# Minibinder design against a Sphingomonas DUF2147 domain-containing protein

The target was a DUF2147 domain-containing protein from an unclassified Sphingomonas, possibly a single domain of it.

Target sequence: MILSIVLSGAAYAADGITGDWVSQDGKGIVTIAPCGKALCGHITRLTEKARVEGPTTDSHNPNPALRTRSLVGVQVLYGFTEQDGKWEGKIYYPFQGKTYRAYISRQSATSLKVEGCWFIICRTVAWPAAH

Starting binder sequence: DEIDEIEDLLEDYLSFGIKNPQFRKRAARFVSALEKLQKRGDLAGVERALEAFFKEVFKGSENEEERIRDILESYRDFESDF

All structures and binding effects described here were computed, not measured.

## 1. I6V/F78E

In the binder's first helix, I6 lay against target W118 and F119. F78, in helix 4, nestled among target Y100, G116, C117, W118, I121, C122 and R123, with a backbone hydrogen bond to Y100.

The pair was predicted to be severely damaging, and the starting design remained the baseline. No reliable bound structure emerged. Putting a charge in the ring's largely nonpolar pocket was the likelier cause, although shortening I6 may have contributed.

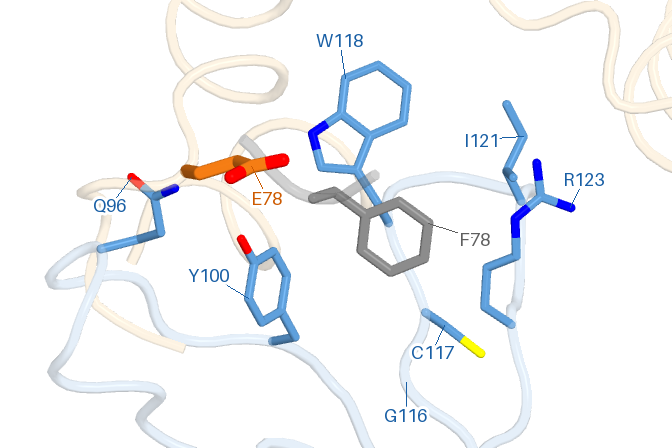
F78E, with the variant overlaid on the earlier pose, near target Y100, W118, I121 and R123 (old side chain gray, new one orange, target residues blue). Each close-up shows one of several predicted models, with close polar atoms joined by dashes; the text follows the consensus of the predictions, so the two can differ.

## 2. E7M/L50K

Binder E7, in helix 1, formed a salt bridge with target R101, while L50 in helix 3 rested on target W118 and I121.

These replacements were expected to hurt and were dropped. Neither new side chain kept a stable hold on the target, and binder L34 lost target I120. Methionine cannot form the salt bridge, and lysine is a poor partner for a hydrophobic patch, so either could have been responsible.

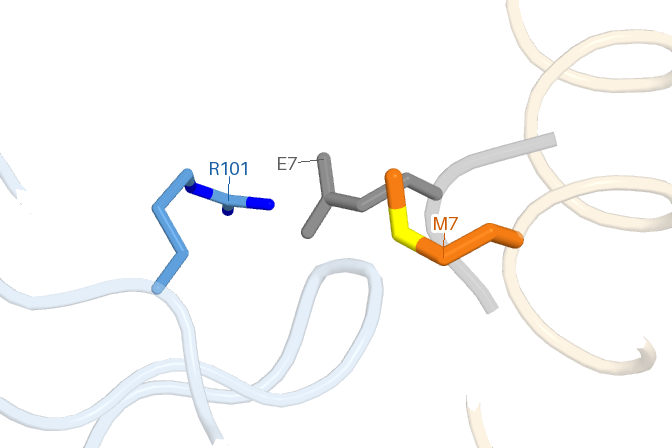
E7M beside target R101.

## 3. F53K/D77R

F53 in binder helix 3 only grazed target F119. D77 in helix 4 was salt-bridged to target K98.

The variant was predicted to be tolerated, with no real gain, and the baseline stayed. Binder K53 made no lasting contact. R77 lay against target Q96 and K98 and formed a backbone hydrogen bond to Q96. The salt bridge thus appeared dispensable, perhaps because the new contacts offset the neighbouring positive charges.

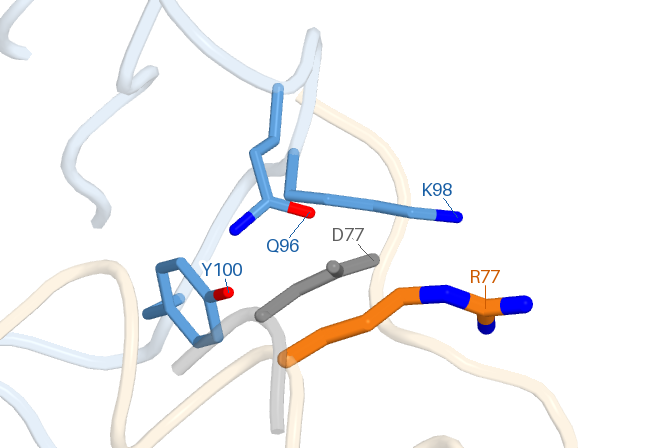
D77R with target Q96, K98 and Y100.

## 4. E2D/E11A

Both positions were in binder helix 1. E2 leaned on target K98 and formed a salt bridge with it, whereas E11 had no regular partner on the target.

Together the replacements were expected to help, and this variant became the baseline. D2 still touched K98, without a clear salt bridge in this model, and A11 stayed off the target. The contacts did not explain the gain. Alanine may have stabilized the helix and eased crowding among its acidic residues, but neither replacement was tested alone.

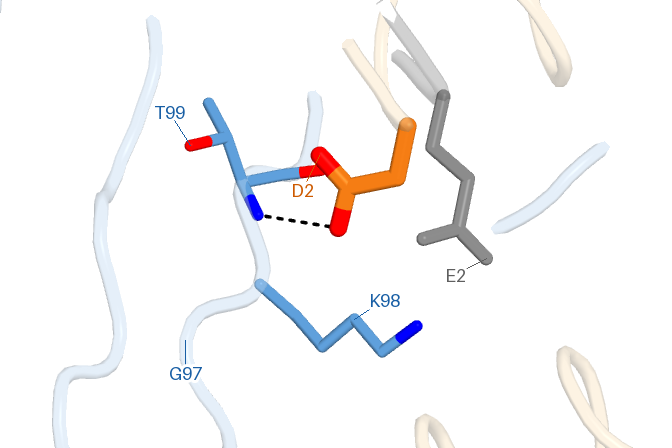
E2D near target G97, K98 and T99.

## 5. E7D/F54Y

In the new baseline, binder E7 merely brushed target K90. F54, in helix 3, packed against target F119.

The prediction was that this pair would be damaging, so it was not kept. Binder D7 formed a salt bridge with target R101, but Y54 scarcely reached F119 and binder L50 lost target I121. The added hydroxyl may have disturbed hydrophobic packing by more than the salt bridge could repay.

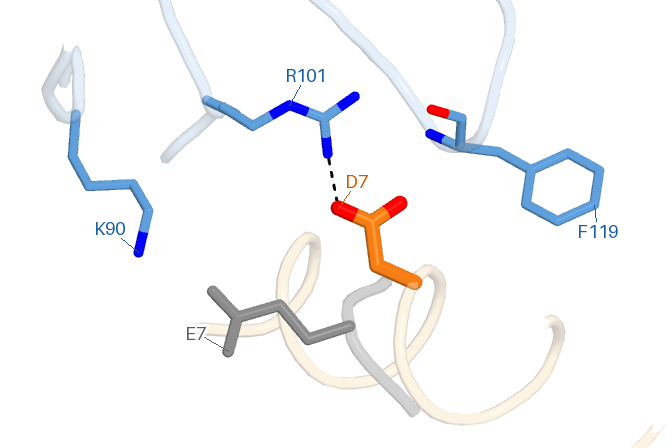
E7D with target K90, R101 and F119.

## 6. L14E/D77K

L14 in binder helix 1 had no persistent target contact. D77 touched target Q96 and K98, pairing with the latter's charge.

This combination was expected to hurt and was set aside. Binder E14 remained off the target, and K77 kept both neighbours despite sharing the charge of K98. Binder I3 lost target T99 and Y100, and Y13 lost target F119. Since arginine at 77 had been tolerated, E14 unsettling helix 1 was a plausible explanation.

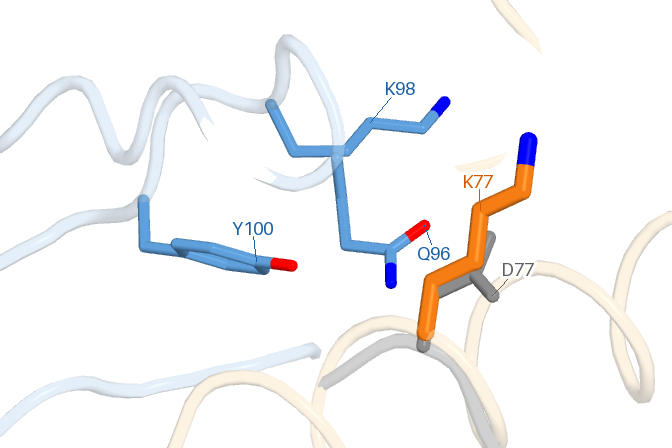
D77K alongside target Q96, K98 and Y100.

## 7. Y75R/D77E

In binder helix 4, Y75 covered target W118 and I121, and D77 contacted target Q96 and K98.

Heavily damaging was the prediction, and the baseline was unchanged. Binder E77 preserved the salt bridge to K98. R75 still met W118 but not I121, which binder L50 also lost. Exchanging an aromatic ring for a charge beside this hydrophobic patch probably mattered more than lengthening the acid.

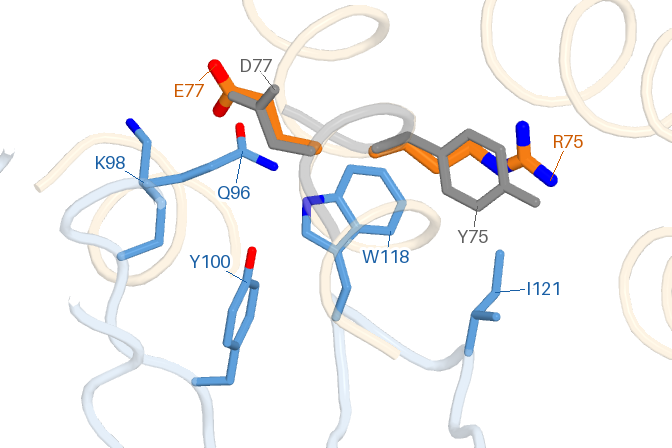
Y75R/D77E with target Q96, K98, W118 and I121.

## 8. F30I/D81F

F30 in binder helix 2 sat against target I120. D81, at the end of helix 4, lay against target Y93, Q96 and Y100, hydrogen bonding to the last two and making a backbone hydrogen bond to target Q24.

The variant was expected to hurt badly and was discarded. Binder I30 fell short of the target. F81 touched target Q24, I91, Y93 and Y100, but the hydrogen bonds were gone. Extra nonpolar contact seemed a poor substitute for them, though the missing ring at 30 could also have been costly.

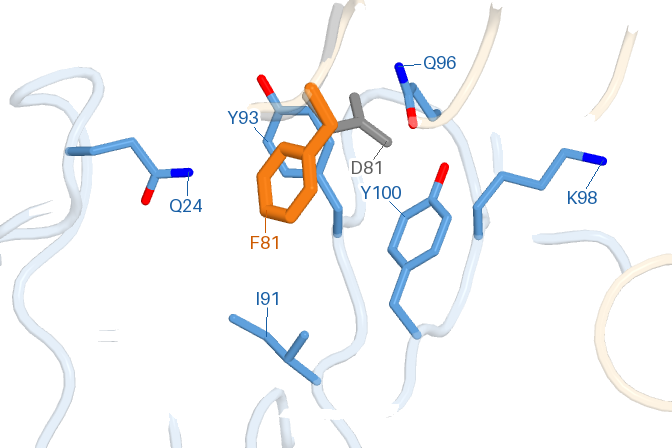
D81F among target Q24, I91, Y93, Q96 and Y100.

## 9. I3D/I71L

Binder I3, in helix 1, contacted target K90, T99 and Y100. I71 in helix 4 rested on target W118.

Both replacements together were predicted to be tolerated, but were not carried forward. D3 retained only T99, and L71 made just glancing contact with W118. Binder F54 now reached W118, which may have compensated. Neither isoleucine appeared essential.

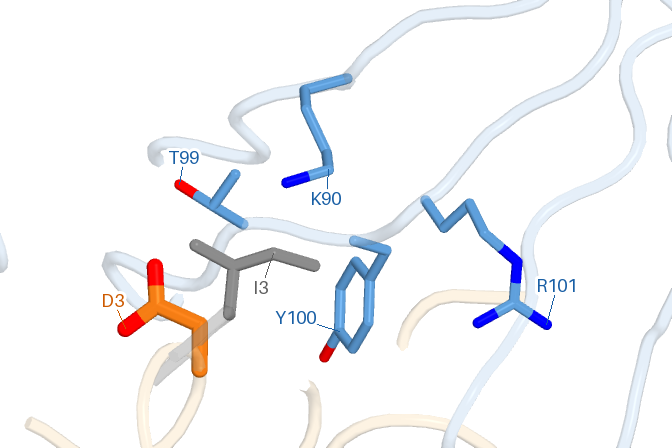
D3 in place of I3, near target K90, T99, Y100 and R101.

## 10. D2R/D77L

Both binder aspartates adjoined target K98, with D77 forming a salt bridge to it and also touching target Q96.

Little change was expected from this variant, and the baseline stood. Binder R2 hydrogen bonded to the backbone of target I120, while L77 only skimmed target Q96, K98 and Y100. Removing both acids at no evident cost suggested that charge pairing with K98 contributed little.

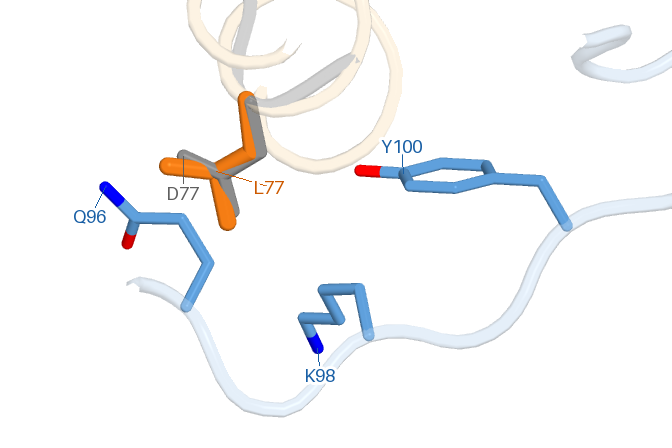
D77L next to target Q96, K98 and Y100.

## 11. L10I/F82M

L10 in binder helix 1 pressed on target F119. The binder's C-terminal F82 lay against target Y100, G116, R123 and V125.

These replacements were predicted to be damaging and were left out. I10 kept F119, although binder Y13 lost it. M82 traded target Y100 for Y93 and retained its other neighbours. Flexible methionine may have filled the site less well than a ring, or branched isoleucine may have shifted helix 1.

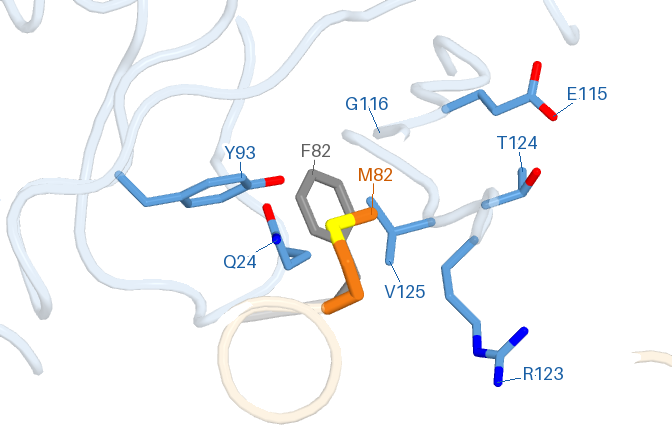
F82M with target Y93, G116, R123 and V125.

## 12. V31L/D77K

V31 in binder helix 2 lay at the fringe of target I120. D77 touched target Q96 and held its salt bridge with target K98.

The pair was predicted to be advantageous and was adopted as the baseline. Binder L31 packed against I120. K77 stayed beside Q96 and K98 despite the like charge, with backbone hydrogen bonds to target Q96 and Y100. Leucine's longer reach plausibly improved the hydrophobic fit. D77K had also been in the unfavorable variant 6, so its effect could not be separated from that of its partners.

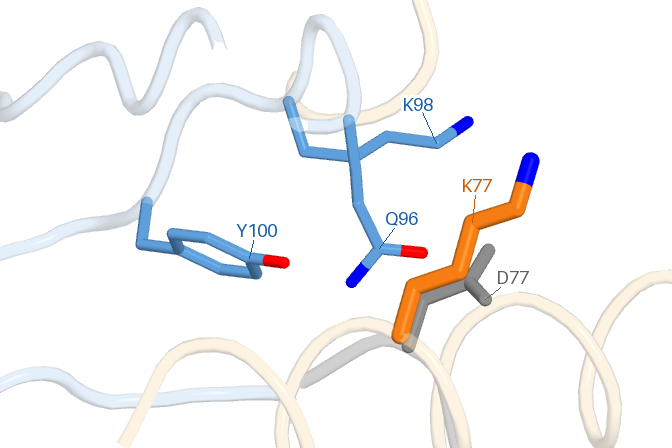
D77K near target Q96, K98 and Y100.

## 13. G17R/R26K

Neither G17 in binder helix 1 nor R26 in helix 2 had a consistent contact with the target.

The replacements were expected to hurt, and neither was retained. The new residues also stayed off the target, but helix 1 rearranged its contacts: binder I6 lost target W118, and E7 exchanged its packing on target R101 for F119. An indirect effect on the binder's shape was possible, but the contacts offered no clear cause.

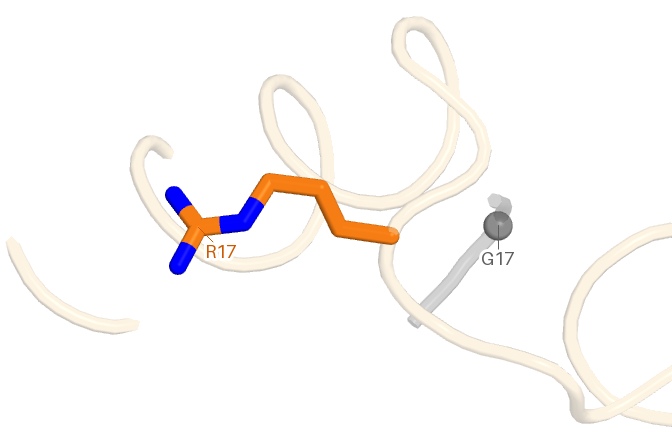
G17R, with the old binder overlaid on the new pose and no target residue close enough to be drawn.

## 14. L14E/D81A

Binder L14 was away from the interface. D81 hydrogen bonded to target Q96 and Y100, touched Y93 and Y100, and made a backbone hydrogen bond to target Q24.

This variant was predicted to be strongly damaging and was rejected. E14 gained no contact, and A81 kept only Y93 and the bond to Q24. Losing the carboxylate's hydrogen bonds was the likely main cost, consistent with variant 8, although L14E had also featured in an earlier setback.

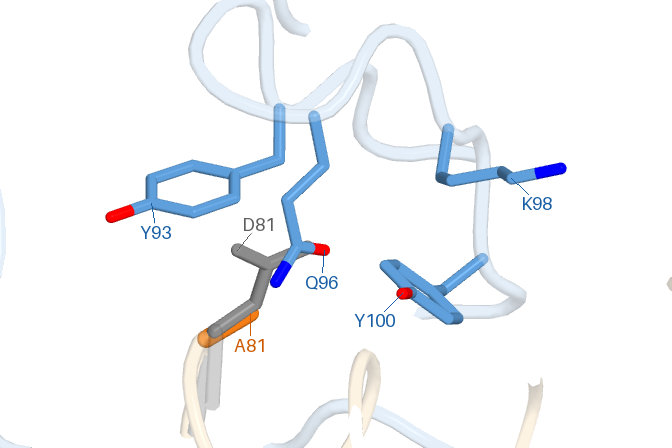
D81A with target Y93, Q96, K98 and Y100.

## 15. V46T/F82Y

V46 in binder helix 3 made marginal contact with target I121. F82 occupied its site among target Y100, G116, R123 and V125.

Each replacement introduced a hydroxyl, and together they were expected to hurt substantially, leaving the baseline in place. T46 remained marginal. Y82 hydrogen bonded to target Y93 and the G116 backbone but lost Y100, as methionine had. That contact may have been worth more than the new bonds, or threonine may have weakened helix 3.

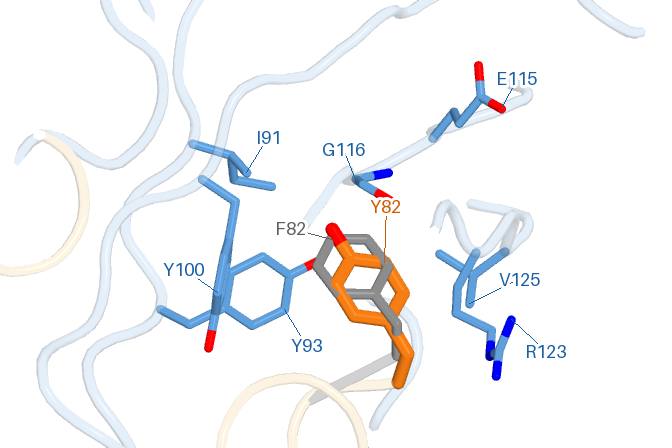
F82Y among target Y93, Y100, G116, R123 and V125.

## 16. S74L/D81A

S74 in binder helix 4 touched target W118 and hydrogen bonded to it. D81 anchored the end of that helix at target Q24, Y93, Q96 and Y100.

The pair was predicted to be very damaging and was abandoned. L74 still touched W118 but had no hydroxyl to bond with it, and A81 again lost Q96 and Y100. Removing polar anchors at both sites probably explained the result, though their shares were unresolved.

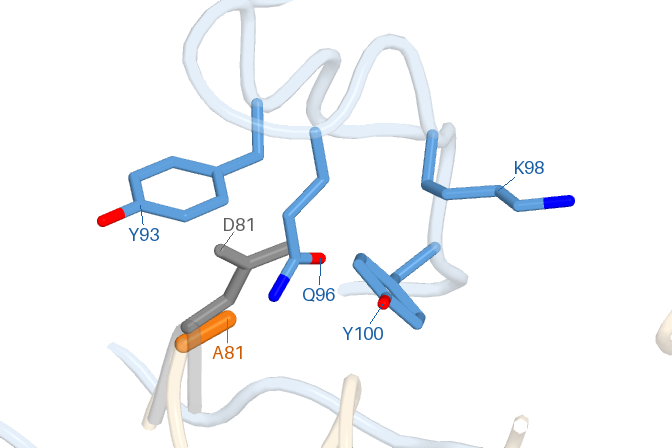
D81A beside target Y93, Q96, K98 and Y100.

## 17. L43D/S80K

L43 in binder helix 3 lightly touched target R123, and S80 in helix 4 hydrogen bonded to target Q96.

This variant was expected to hurt, so the baseline was kept. Binder D43 gained a salt bridge with R123, while K80 lost the hydrogen bond and hardly met Q96. The new charge pair apparently could not offset that loss or the possible cost of an aspartate in helix 3.

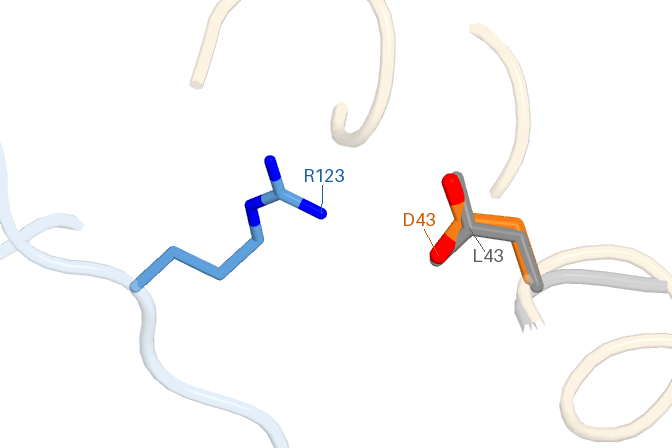
L43D facing target R123.

## 18. F54L/I71L

Binder F54 lay against target F119, and binder I71 against target W118.

The replacements were predicted to be highly damaging and were not adopted. L71 kept W118, but L54 no longer held the target. Binder F53 picked up F119, while Y13 lost target I120. Because I71L had been tolerated in variant 9, the smaller side chain at 54 was the stronger suspect.

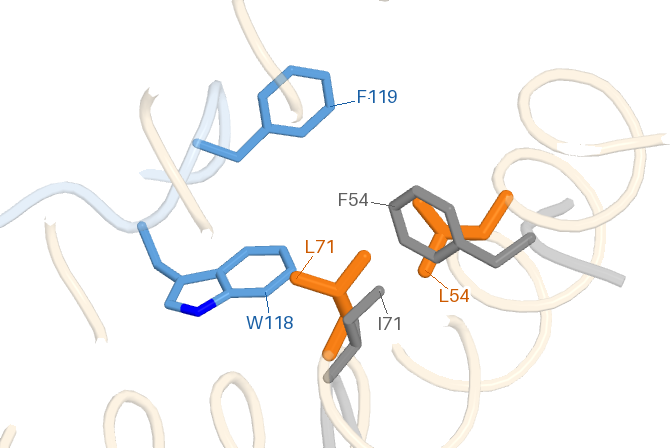
F54L/I71L with target W118 and F119.

## 19. S74K/K77E

Binder S74 hydrogen bonded to target W118. K77 lay beside target Q96 and K98, with backbone hydrogen bonds to Q96 and Y100.

This pair was expected to hurt greatly, and the baseline held. K74 touched W118 without the hydrogen bond. E77 restored a salt bridge to K98 but lost the bond to Y100. As in variant 16, a bulky side chain at 74 probably fitted poorly against W118, though E77 may have shared the blame.

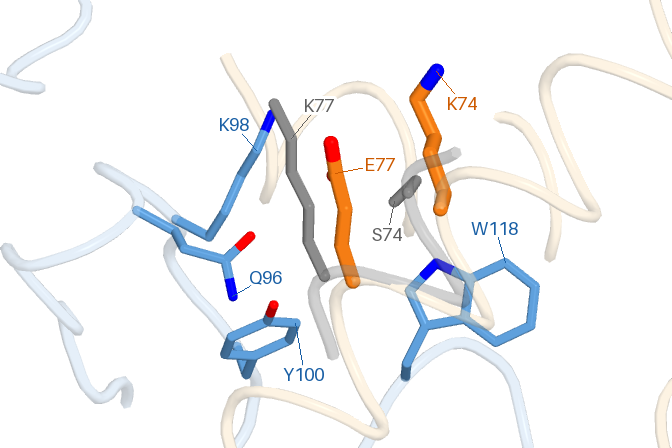
S74K/K77E with target Q96, K98, Y100 and W118.

## The final design and what the target wants

The best design was variant 12, carrying E2D/E11A/V31L/D77K. It had a confidently modelled interface and was predicted to bind far better than the starting design.

Final binder sequence: DDIDEIEDLLADYLSFGIKNPQFRKRAARFLSALEKLQKRGDLAGVERALEAFFKEVFKGSENEEERIRDILESYRKFESDF

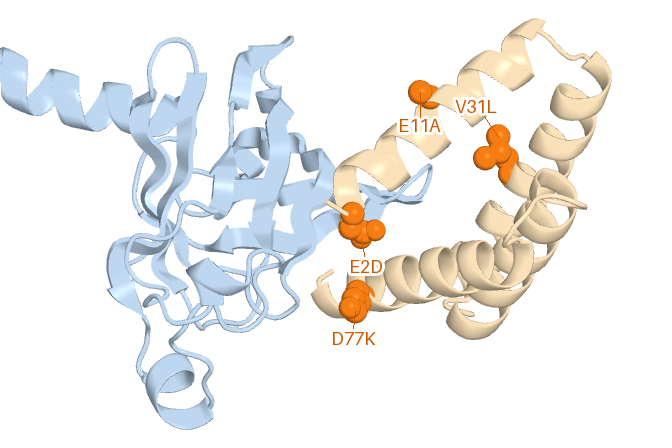
The final complex, with the target pale blue, the binder pale orange and the side chains that differ from the start as orange spheres.

Since replacements came in pairs, preferences at single positions remained inferences. The predictions favored a hydrophobic cradle around target W118, F119, I120 and I121, built from binder I6, L9, L10, Y13, F30, L31, L34, L50, F54, I71 and Y75. Leucine at 31 and phenylalanine at 54 suited it, while variants with charges at 50 or 75 fared poorly.

Along helix 4 and the C terminus, they favored phenylalanine at 78 and 82 against target Y100, G116 and R123. Small hydrogen-bonding side chains were preferred between and around these rings: S74 for target W118, S80 for target Q96, and D81 for target Q96 and Y100. Every variant that replaced D81 or enlarged S74 was predicted to be much worse.

Binder positions 2, 3, 71 and 77 appeared more forgiving, and target K98 did not seem to need an acidic partner. The predictions argued against giving up snug hydrophobic packing or established hydrogen bonds for peripheral salt bridges, and against assuming that positions off the interface, such as 14, 17 and 26, could be changed freely.